# A nanobody against a MalT-like TPR protein

The target is a MalT-like TPR region domain-containing protein from Pseudomonadaceae, and the sequence shown may be just one domain of it. Its binding site combines a largely nonpolar helical surface, edged with polar and charged side chains, and loops near the C-terminus.

Target sequence: MPDTREKTRPLALARQQIARLNPCHEDNYYLANGLLAWSGAVEDSNRILQAALECRFWDEVPLFLHAINLVIFQHDRLGAAHRLEAAARRVQDNASALHKMAIVLRSESIGDTRLALDYLIGQRDSAREAGLRNMLEKRITRLHGLQTLRDAQSRYESRHGPLQRLQQLVEHGLLERLPHDPLHLGYQLSDDRIVLNTLELPPMEQRP

Starting nanobody: EVQLVESGGGLVQAGGSLRLSCVASGIFLAILVMAWYRQPPGNERDWVATIGELRPKYADSVKGRFTVSRDNAKNTLYLQMNSLEPEDTATYYCWDLFLRIWGQGTLVTVSS

A model of the two together, with the target as the first chain:
Amino acid sequence: MPDTREKTRPLALARQQIARLNPCHEDNYYLANGLLAWSGAVEDSNRILQAALECRFWDEVPLFLHAINLVIFQHDRLGAAHRLEAAARRVQDNASALHKMAIVLRSESIGDTRLALDYLIGQRDSAREAGLRNMLEKRITRLHGLQTLRDAQSRYESRHGPLQRLQQLVEHGLLERLPHDPLHLGYQLSDDRIVLNTLELPPMEQRP
Amino acid sequence: EVQLVESGGGLVQAGGSLRLSCVASGIFLAILVMAWYRQPPGNERDWVATIGELRPKYADSVKGRFTVSRDNAKNTLYLQMNSLEPEDTATYYCWDLFLRIWGQGTLVTVSS
């Protein structure tokens, strides 16, 4: 049976043509993104989204869709955070949710755990909304757990050689127990370094 | 506070059906990329289904039996499970791509 790209190609081409003729079209950018980005043509989709956000200067949705594309297909969390922040400036009723998403993506784009903690603590200390503060507390606790694990890993490896499993830190007395992750994703050893567990979507179909 | 709450689990016989719900609060569900995962007893979490802008995607083990949908007016994600098998026994979670959160989960037990 033909794959999804073959069935949607005529519709995707039509959406690109509509975008050239009318970048302000209220539905086209949304439909085009579904057909292009999710079928392996993310750059074509982002061009349509860029034209739409410029024409539809009041509309946050093209920016939000661009942020999704940056996270899922292009692995650019900081770029996505910038798009979400721009989207938040276009609305009032959804601005808080978009801001929370941007904070999450920025914190994840920071490779140094100490700097990520400093960022999250700063956001918590200035937060007035209880829901935002609670979200930040969980992420701060999660990163403190990571620090605890990495400090224990360093002590373990100075005496025992490379760490093979997280449980060895408990078995050899470096920790009484593994830290609890308030997001319930946990921690893992990847390429000889302890990292946060994440849930990833299965690989999306790619163009050859 | 952003929360996801799964419900609708229970005990069902093989061949039966269940509909799970995931209600979001503190966030709009409308254009989010959401997923269902399941954790069988004593095992790691497995991906079940994803819904975004495009048609839903399914794990091979559930394709044709499970259907994911969303009702934006109720801010709710659904998983319709048909032709249930004992290996579908698990705690089911809904999950958000951006915030990387899930709820408490809802237990589905499929008896022979």
């Amino acid at each position: 049976m033909p794959d999804t790209r073959e069935k949607t190609r005529p519709l995707a081409l039509a959406r690109q043509q509509i975008a050239r003729l009318n970048p302000c079209h209220e539905d086209n950018y949304y439909l085009a993104n579904g057909l292009l980005a999710w079928s392996g043509a993310v750059e074509d989709s982002n061009r349509i989204l860029q034209a739409a956000l410029e024409c539809r200067f009041w509309d946050e949705v093209p920016l939000f869709l661009h942020a999704i594309n940056l996270v899922i297909f292009q692995h650019d969390r900081l770029g996505a955070a910038h798009r979400l922040e721009a989207a938040a400036r276009r609305v009032q009723d959804n601005a808080s949710a978009l801001h929370k998403m941007a904070i999450v993506l920025r914190s994840e784009s920071i490779g140094d755990t100490r700097l990520a903690l400093d960022y999250l603590i700063g956001q918590r200390d200035s937060a007035r909304e209880a829901g935002l503060r609670n979200m930040l507390e969980k992420r701060i606790t999660r990163l403190h757990g990571l620090q605890t694990l990495r400090d224990a890993q360093s002590r373990y490896e100075s005496r025992h050689g490379p760490l093979q499993r997280l449980q060895q830190l408990v078995e050899h007395g470096l920790l009484e127990r593994l830290p609890h992750d308030p997001l319930h994703l946990g921690y893992q050893l990847s390429d000889d370094r302890i990292v946060l567990n994440t849930l990833e979507l299965p690989p999306m179909e790619q163009r050859p | 506070e952003v929360q996801l709450v799964e419900s609708g689990g229970g005990l069902v016989q093989a061949g039966g059906s269940l509909r799970l719900s995931c209600v979001a609060s503190g966030i709009f569900l409308a254009i989010l990329v959401m997923a269902w995962y399941r954790q069988p007893p004593g095992n790691e979490r497995d991906w079940v289904a994803t819904i975004g802008e495009l048609r839903p995607k399914y794990a091979d083990s559930v394709k044709g039996r499970f259907t994911v949908s969303r009702d934006n007016a109720k801010n709710t994600l659904y998983l319709q499970m048909n032709s249930l098998e004992p290996e579908d026994t698990a705690t089911y979670y809904c999950w958000d791509l951006f915030l990387r959160i899930w709820g408490q989960g809802t237990l589905v037990t499929v008896s022979s």

Numbering runs sequentially along each chain and follows no antibody scheme. Nothing here is measured in a laboratory: both the structures and the effect of each swap are computed. Every variant is made from, and compared with, the best design so far, called the baseline. All swaps are in the nanobody.

## Leu54Arg and Phe98Thr

In the starting design, Leu54 of CDR2 rests against the target's Gly34. Phe98 of CDR3 lies in a nonpolar patch formed by the target's Phe64, Ala67, Ile68, Val71, Met101 and Leu105. With Leu54Arg and Phe98Thr together, predicted binding is much weaker, and the baseline stands.

The variant has no reliable modelled pose. Threonine is probably too small and polar to cover the patch, but the new charge at 54 could also be responsible.

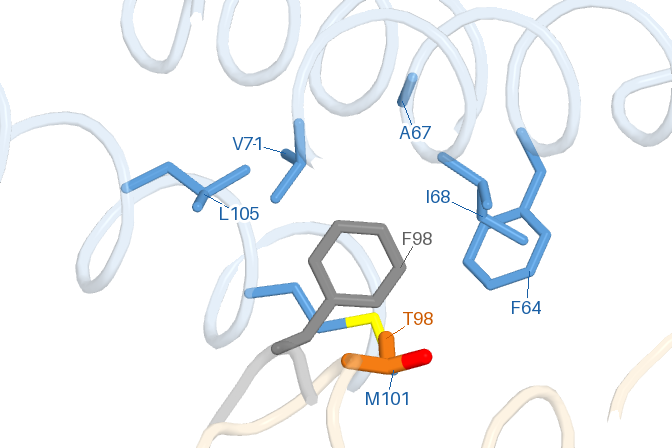
Phe98Thr, laid onto the earlier pose, with the old side chain in gray, the new one in orange and target residues including Phe64, Ile68 and Met101 in blue. Each close-up shows one of several predicted models, with close polar atoms joined by dashes; the text counts only contacts that most of the models share.

## Arg55Lys, Trp95Phe and Phe98Tyr

Arg55 of CDR2 only grazes the target's Thr4, while Trp95 of CDR3 leans on the target's Leu199 and Phe98 occupies the nonpolar patch. Arg55Lys, Trp95Phe and Phe98Tyr each stay within a chemical family. The variant is expected to be a far weaker binder and is dropped.

No dependable pose emerges. Tyrosine may bury a hydroxyl without a partner, or the smaller ring at 95 may cover the target's loop less well. The variant cannot separate these possibilities.

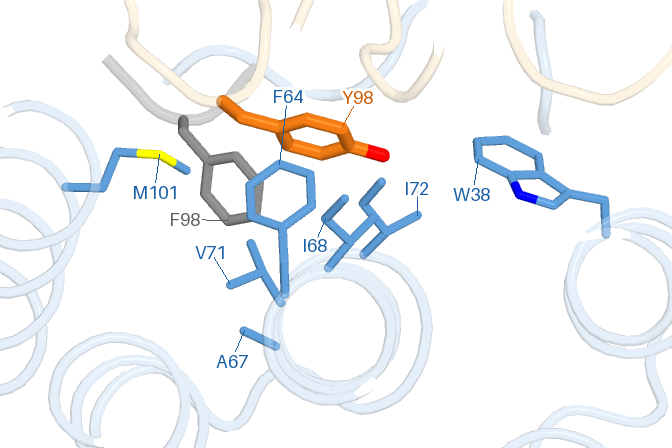
Phe98Tyr among target residues including Trp38, Phe64, Ile68 and Met101.

## Ile31Leu, Arg55Glu and Phe98Leu

Ile31 of CDR1 touches the target's Tyr30 and Phe64. Ile31Leu is combined with Arg55Glu, at the margin of the interface, and Phe98Leu, in the nonpolar patch. This variant is predicted to bind more tightly and becomes the baseline.

Leu31 keeps both partners and adds the target's Val61, while Glu55 makes no lasting contact. The nanobody's Leu98 meets the target's Phe64, Ile68, Leu84 and Met101. Flexible leucines may fit this surface better while keeping it covered with hydrocarbon, although no single swap can take the credit.

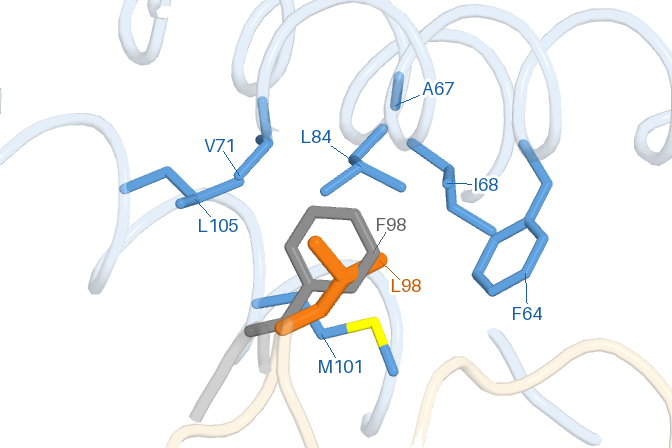
Phe98Leu with target residues including Phe64, Ile68, Leu84 and Met101.

## Leu31Phe and Ala35Lys

Leu31 now sits against the target's Tyr30, Val61 and Phe64, and Ala35 of CDR1 just reaches the target's Leu201. Leu31Phe and Ala35Lys enlarge both side chains. The pair is predicted to diminish binding sharply, so neither is kept.

The pose becomes uncertain. A rigid ring at 31 may crowd the helix, and lysine at 35 would bring a long, charged side chain close to a nonpolar one. Either could spoil the fit.

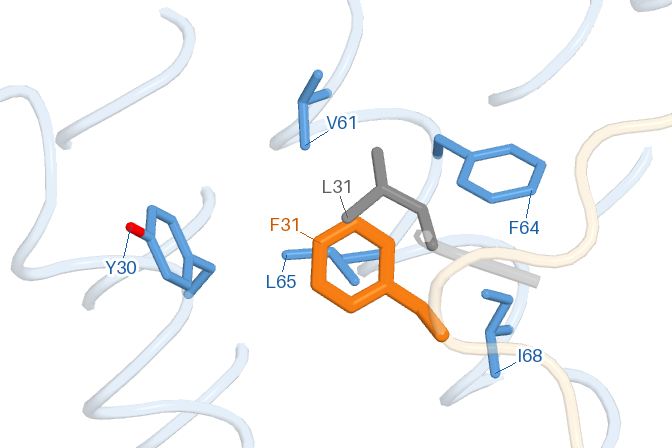
Leu31Phe beside target residues including Tyr30, Val61 and Phe64.

## Gly26Glu and Ile27Asp

In CDR1, Gly26 has no steady partner and Ile27 lies against the target's Ala97. Gly26Glu and Ile27Asp make both positions acidic. Predicted binding is greatly reduced, and the baseline is retained.

Neither acid engages the target. The pose shifts, and the nanobody loses its packing on the target's Val61, Asn33 and Leu201. Trading a nonpolar contact for an unpaired charge is a plausible cause, as is losing the backbone freedom of glycine.

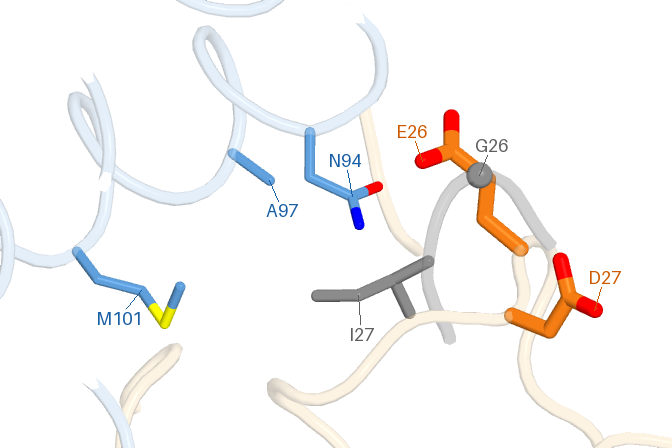
Ile27Asp and Gly26Glu with the target's Asn94, Ala97 and Met101.

## Glu53Gly

Glu53 of CDR2 touches the target's Tyr30 and forms hydrogen bonds with its Asn33 and the backbone of its Gly34. Glu53Gly removes the side chain altogether. Predicted binding is essentially unchanged, and Glu53 stays.

Gly53 merely brushes the target's Trp38. The lost hydrogen bonds apparently contribute little overall, perhaps because water serves these polar groups about as well.

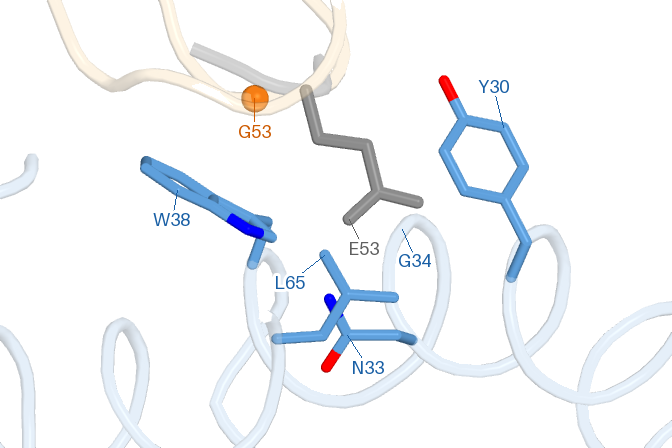
Glu53Gly near target residues including Tyr30, Asn33, Gly34 and Trp38.

## Leu97Ala

Leu97 of CDR3 spans the target's Val71, Ile72 and Leu201. When Leu97Ala trims it to a methyl group, predicted binding is about the same, and the baseline keeps leucine.

Ala97 remains only lightly in touch with those residues, while the backbone of the nanobody's Leu99 gains a hydrogen bond to the target's Arg139. Either the extra bulk matters little here, or small adjustments make up for its loss.

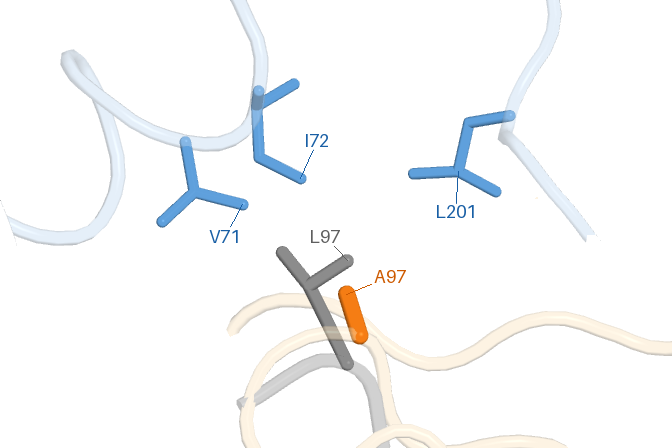
Leu97Ala with the target's Val71, Ile72 and Leu201.

## Leu98Phe and Leu99Val

The nanobody's Leu98 fills the patch around the target's Phe64 and Ile68, and both it and its neighbor Leu99 touch the target's Met101. Leu98Phe restores the original ring, and Leu99Val shortens the adjacent side chain. The variant is predicted to bind much more weakly and is set aside.

No pose can be trusted. Because the starting design accommodates Phe98, suspicion falls on valine, whose branching next to the backbone could distort CDR3. The ring might also suit the baseline less well now that Leu31 is present.

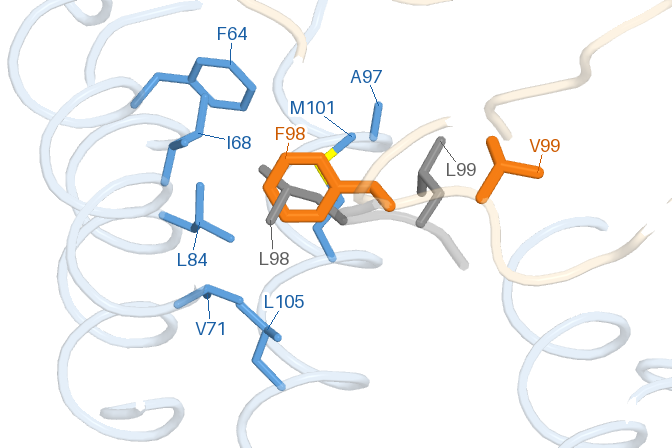
Leu98Phe and Leu99Val with target residues including Phe64, Ile68, Ala97 and Met101.

## Thr50His and Arg100Leu

Thr50 of CDR2 contacts the target's Leu201. Arg100 of CDR3 forms salt bridges with the target's Glu108 and Glu200, rests on its Val104 and hydrogen-bonds to its Leu199 backbone, but also lies near the like charge of its Arg77. With Thr50His and Arg100Leu, predicted binding is far weaker, and the baseline holds.

His50 still meets Leu201, whereas Leu100 only skims the target's Glu108 and Leu185. Leucine offers nothing to the nearby charges, which may hurt, but the bulkier histidine could equally be at fault.

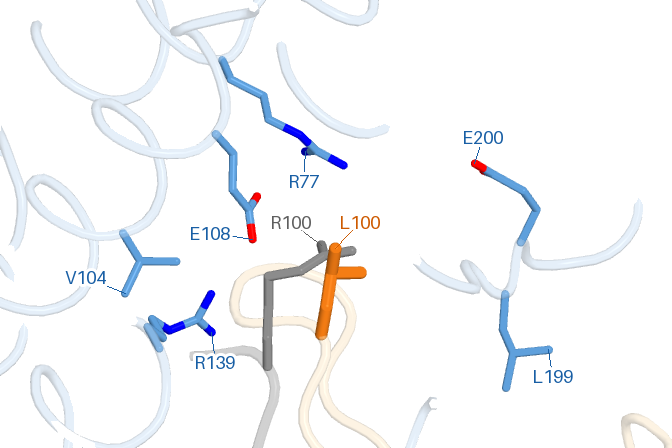
Arg100Leu with target residues including Arg77, Glu108, Arg139 and Glu200.

## Phe28Thr and Arg100Asn

Phe28 of CDR1 makes only glancing contact with the target's Asn94, and Arg100 holds its salt bridges near the target's Arg77. Phe28Thr and Arg100Asn put small, neutral polar residues at both positions. The pair is predicted to boost binding, and both swaps enter the baseline.

Thr28 is still barely in reach of Asn94. Asn100 hydrogen-bonds to the target's Glu108 and, through its backbone, to the target's Arg139. The salt bridges are evidently dispensable in this combination. Relief of charge repulsion may help, as may removing a little-used aromatic ring.

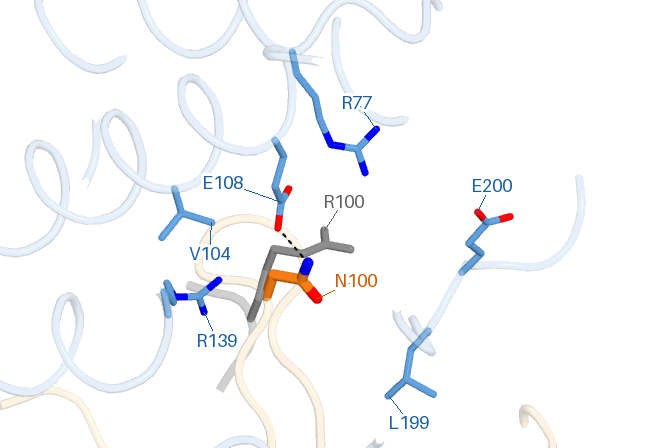
Arg100Asn with target residues including Arg77, Glu108, Arg139 and Glu200.

## Leu31Ser and Leu32Glu

In this baseline, Leu31 and Leu32 of CDR1 both lean on the target's Phe64, and Leu31 also reaches its Val61. Leu31Ser and Leu32Glu make this stretch polar. The result is expected to be a much weaker binder and is discarded.

The nanobody adopts a different pose, in which the Ser31 backbone hydrogen-bonds to the target's Gln50 and Glu32 has no stable partner. Nonpolar cover over Phe64 probably helps to fix the original orientation.

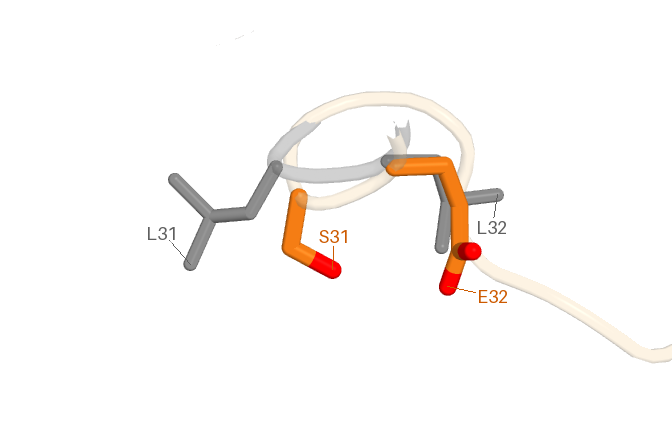
Leu31Ser and Leu32Glu, with the old binder laid onto the new pose and no target residue near enough to draw.

## Asn100Tyr

Asn100 is hydrogen-bonded to the target's Glu108 and, by its backbone, to the target's Arg139. Asn100Tyr replaces the small amide with an aromatic ring. Predicted binding is roughly unchanged, so asparagine remains.

Tyr100 gives up those bonds and settles against the target's Leu183 and Leu185. The new packing seems to repay the lost polar contacts, which suggests that this position can work in more than one way.

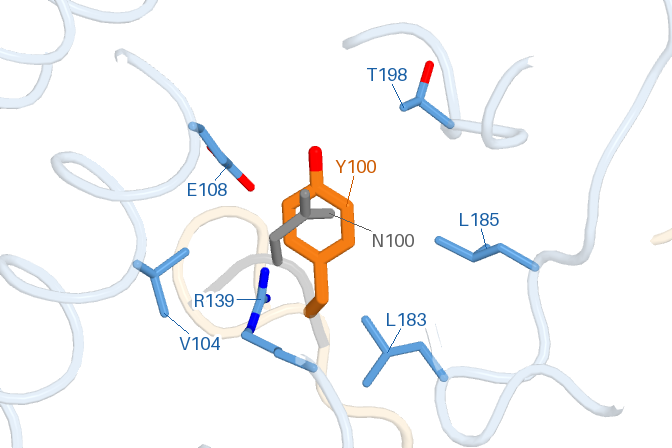
Asn100Tyr with target residues including Glu108, Arg139, Leu183 and Leu185.

## Asn100Gln

Starting again from Asn100 and its bonds to the target's Glu108 and Arg139, Asn100Gln lengthens the side chain by one methylene. Predicted binding is improved, and glutamine is carried forward.

The Gln100 side chain now hydrogen-bonds to both target residues. An amide can donate to a carboxylate and accept from arginine, and the extra reach probably lets it do both at once. Elsewhere, the nanobody's Thr28 and Leu31 engage the target's Asn94. As the only swap in this variant, glutamine earns the credit.

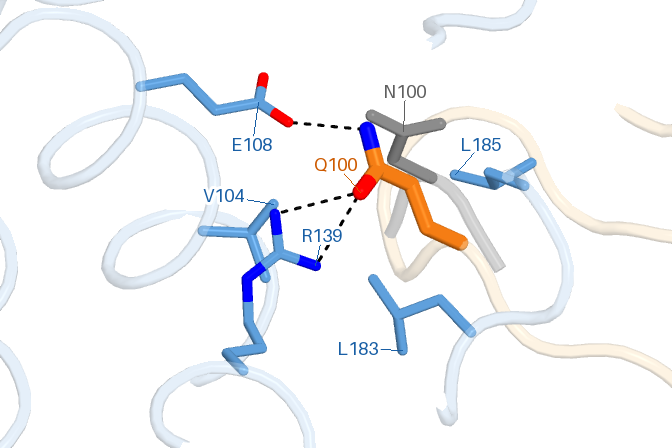
Asn100Gln with target residues including Glu108 and Arg139.

## Val33Ala

Val33 of CDR1 rests on the target's Ile68, and Val33Ala removes its two methyl branches. The variant is predicted to bind far more weakly, so valine stays.

Ala33 scarcely reaches the target's Ile68 and Ile72, and the nanobody's Leu98 also loses Ile68. New contacts elsewhere do not compensate. The likely cause is a gap in the nonpolar core of the interface.

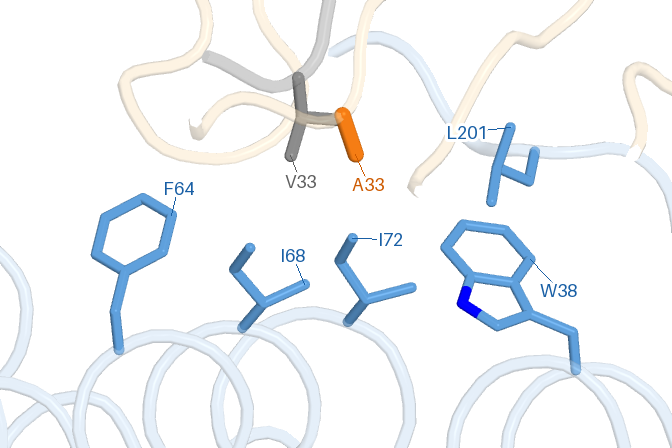
Val33Ala with target residues including Trp38, Ile68 and Ile72.

## Val33Ala and Leu54Ile

Here Val33Ala, at the contact with the target's Ile68, is paired with Leu54Ile, at the contact with its Gly34. Predicted binding is weaker, and neither swap is adopted.

Ala33 only brushes the target's Ile72, while Ile54 keeps the Gly34 contact. The loss is smaller than with Val33Ala alone, so isoleucine may partly offset it, though the contacts do not show how.

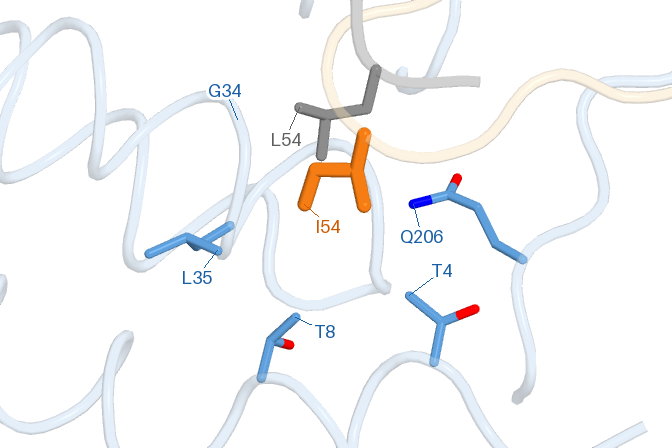
Leu54Ile with target residues including Gly34 and Leu35.

## Glu53Leu

Glu53 now lies against the target's Tyr30 and Leu65 and hydrogen-bonds to its Asn33 and Trp38. Glu53Leu exchanges the acid for a hydrocarbon. Predicted binding is much the same, and the baseline keeps glutamate.

Leu53 touches the target's Leu65 and Ile68. Since glycine is also tolerated in an earlier baseline, this position appears to depend on neither hydrogen bonds nor bulk.

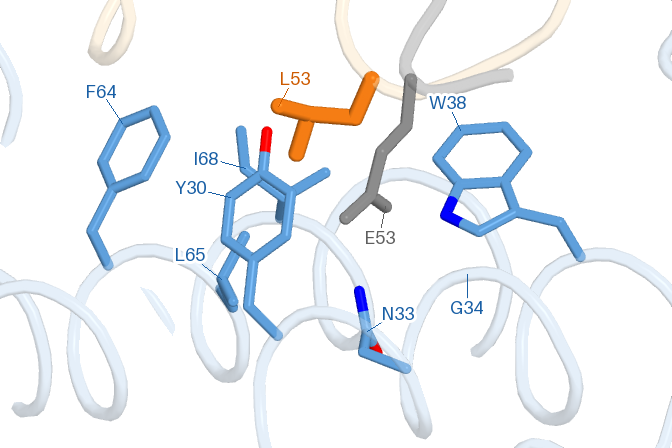
Glu53Leu with target residues including Asn33, Trp38, Leu65 and Ile68.

## What the predictions favor

The best design carries Phe28Thr, Ile31Leu, Arg55Glu, Phe98Leu and Arg100Gln. Its interface is modelled with confidence, and it is expected to be a much stronger binder than the starting nanobody.

Final nanobody: EVQLVESGGGLVQAGGSLRLSCVASGITLALLVMAWYRQPPGNERDWVATIGELEPKYADSVKGRFTVSRDNAKNTLYLQMNSLEPEDTATYYCWDLLLQIWGQGTLVTVSS

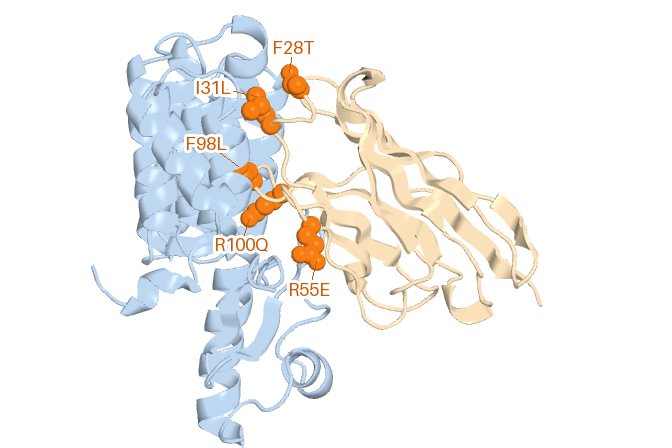
The final complex, with the target in pale blue, the nanobody in pale orange and the side chains that differ from the start as orange spheres.

The predictions favor closely fitted aliphatic side chains over the target's Phe64, Ile68, Met101 and Leu105. The nanobody supplies these with Leu31, Val33, Leu98 and Leu99, and the evidence is most direct for Val33. Its Tyr37, Trp47, Trp95 and Trp102 cover the target's loops around Leu185, Leu199 and Pro202, although none is tested alone.

At nanobody position 100, the predictions favor a neutral amide long enough to bridge the target's Glu108 and Arg139. Position 53 tolerates varied chemistry, and position 97 tolerates alanine despite the packing that leucine provides.

The clearest swap to avoid is shrinking Val33 to alanine. Variants that put polar or charged side chains at nanobody positions 27, 31, 32 or 98, or add bulk at 31, 35 or 50, are also predicted to bind much more weakly, but each carries several swaps, so the blame cannot be pinned on any one.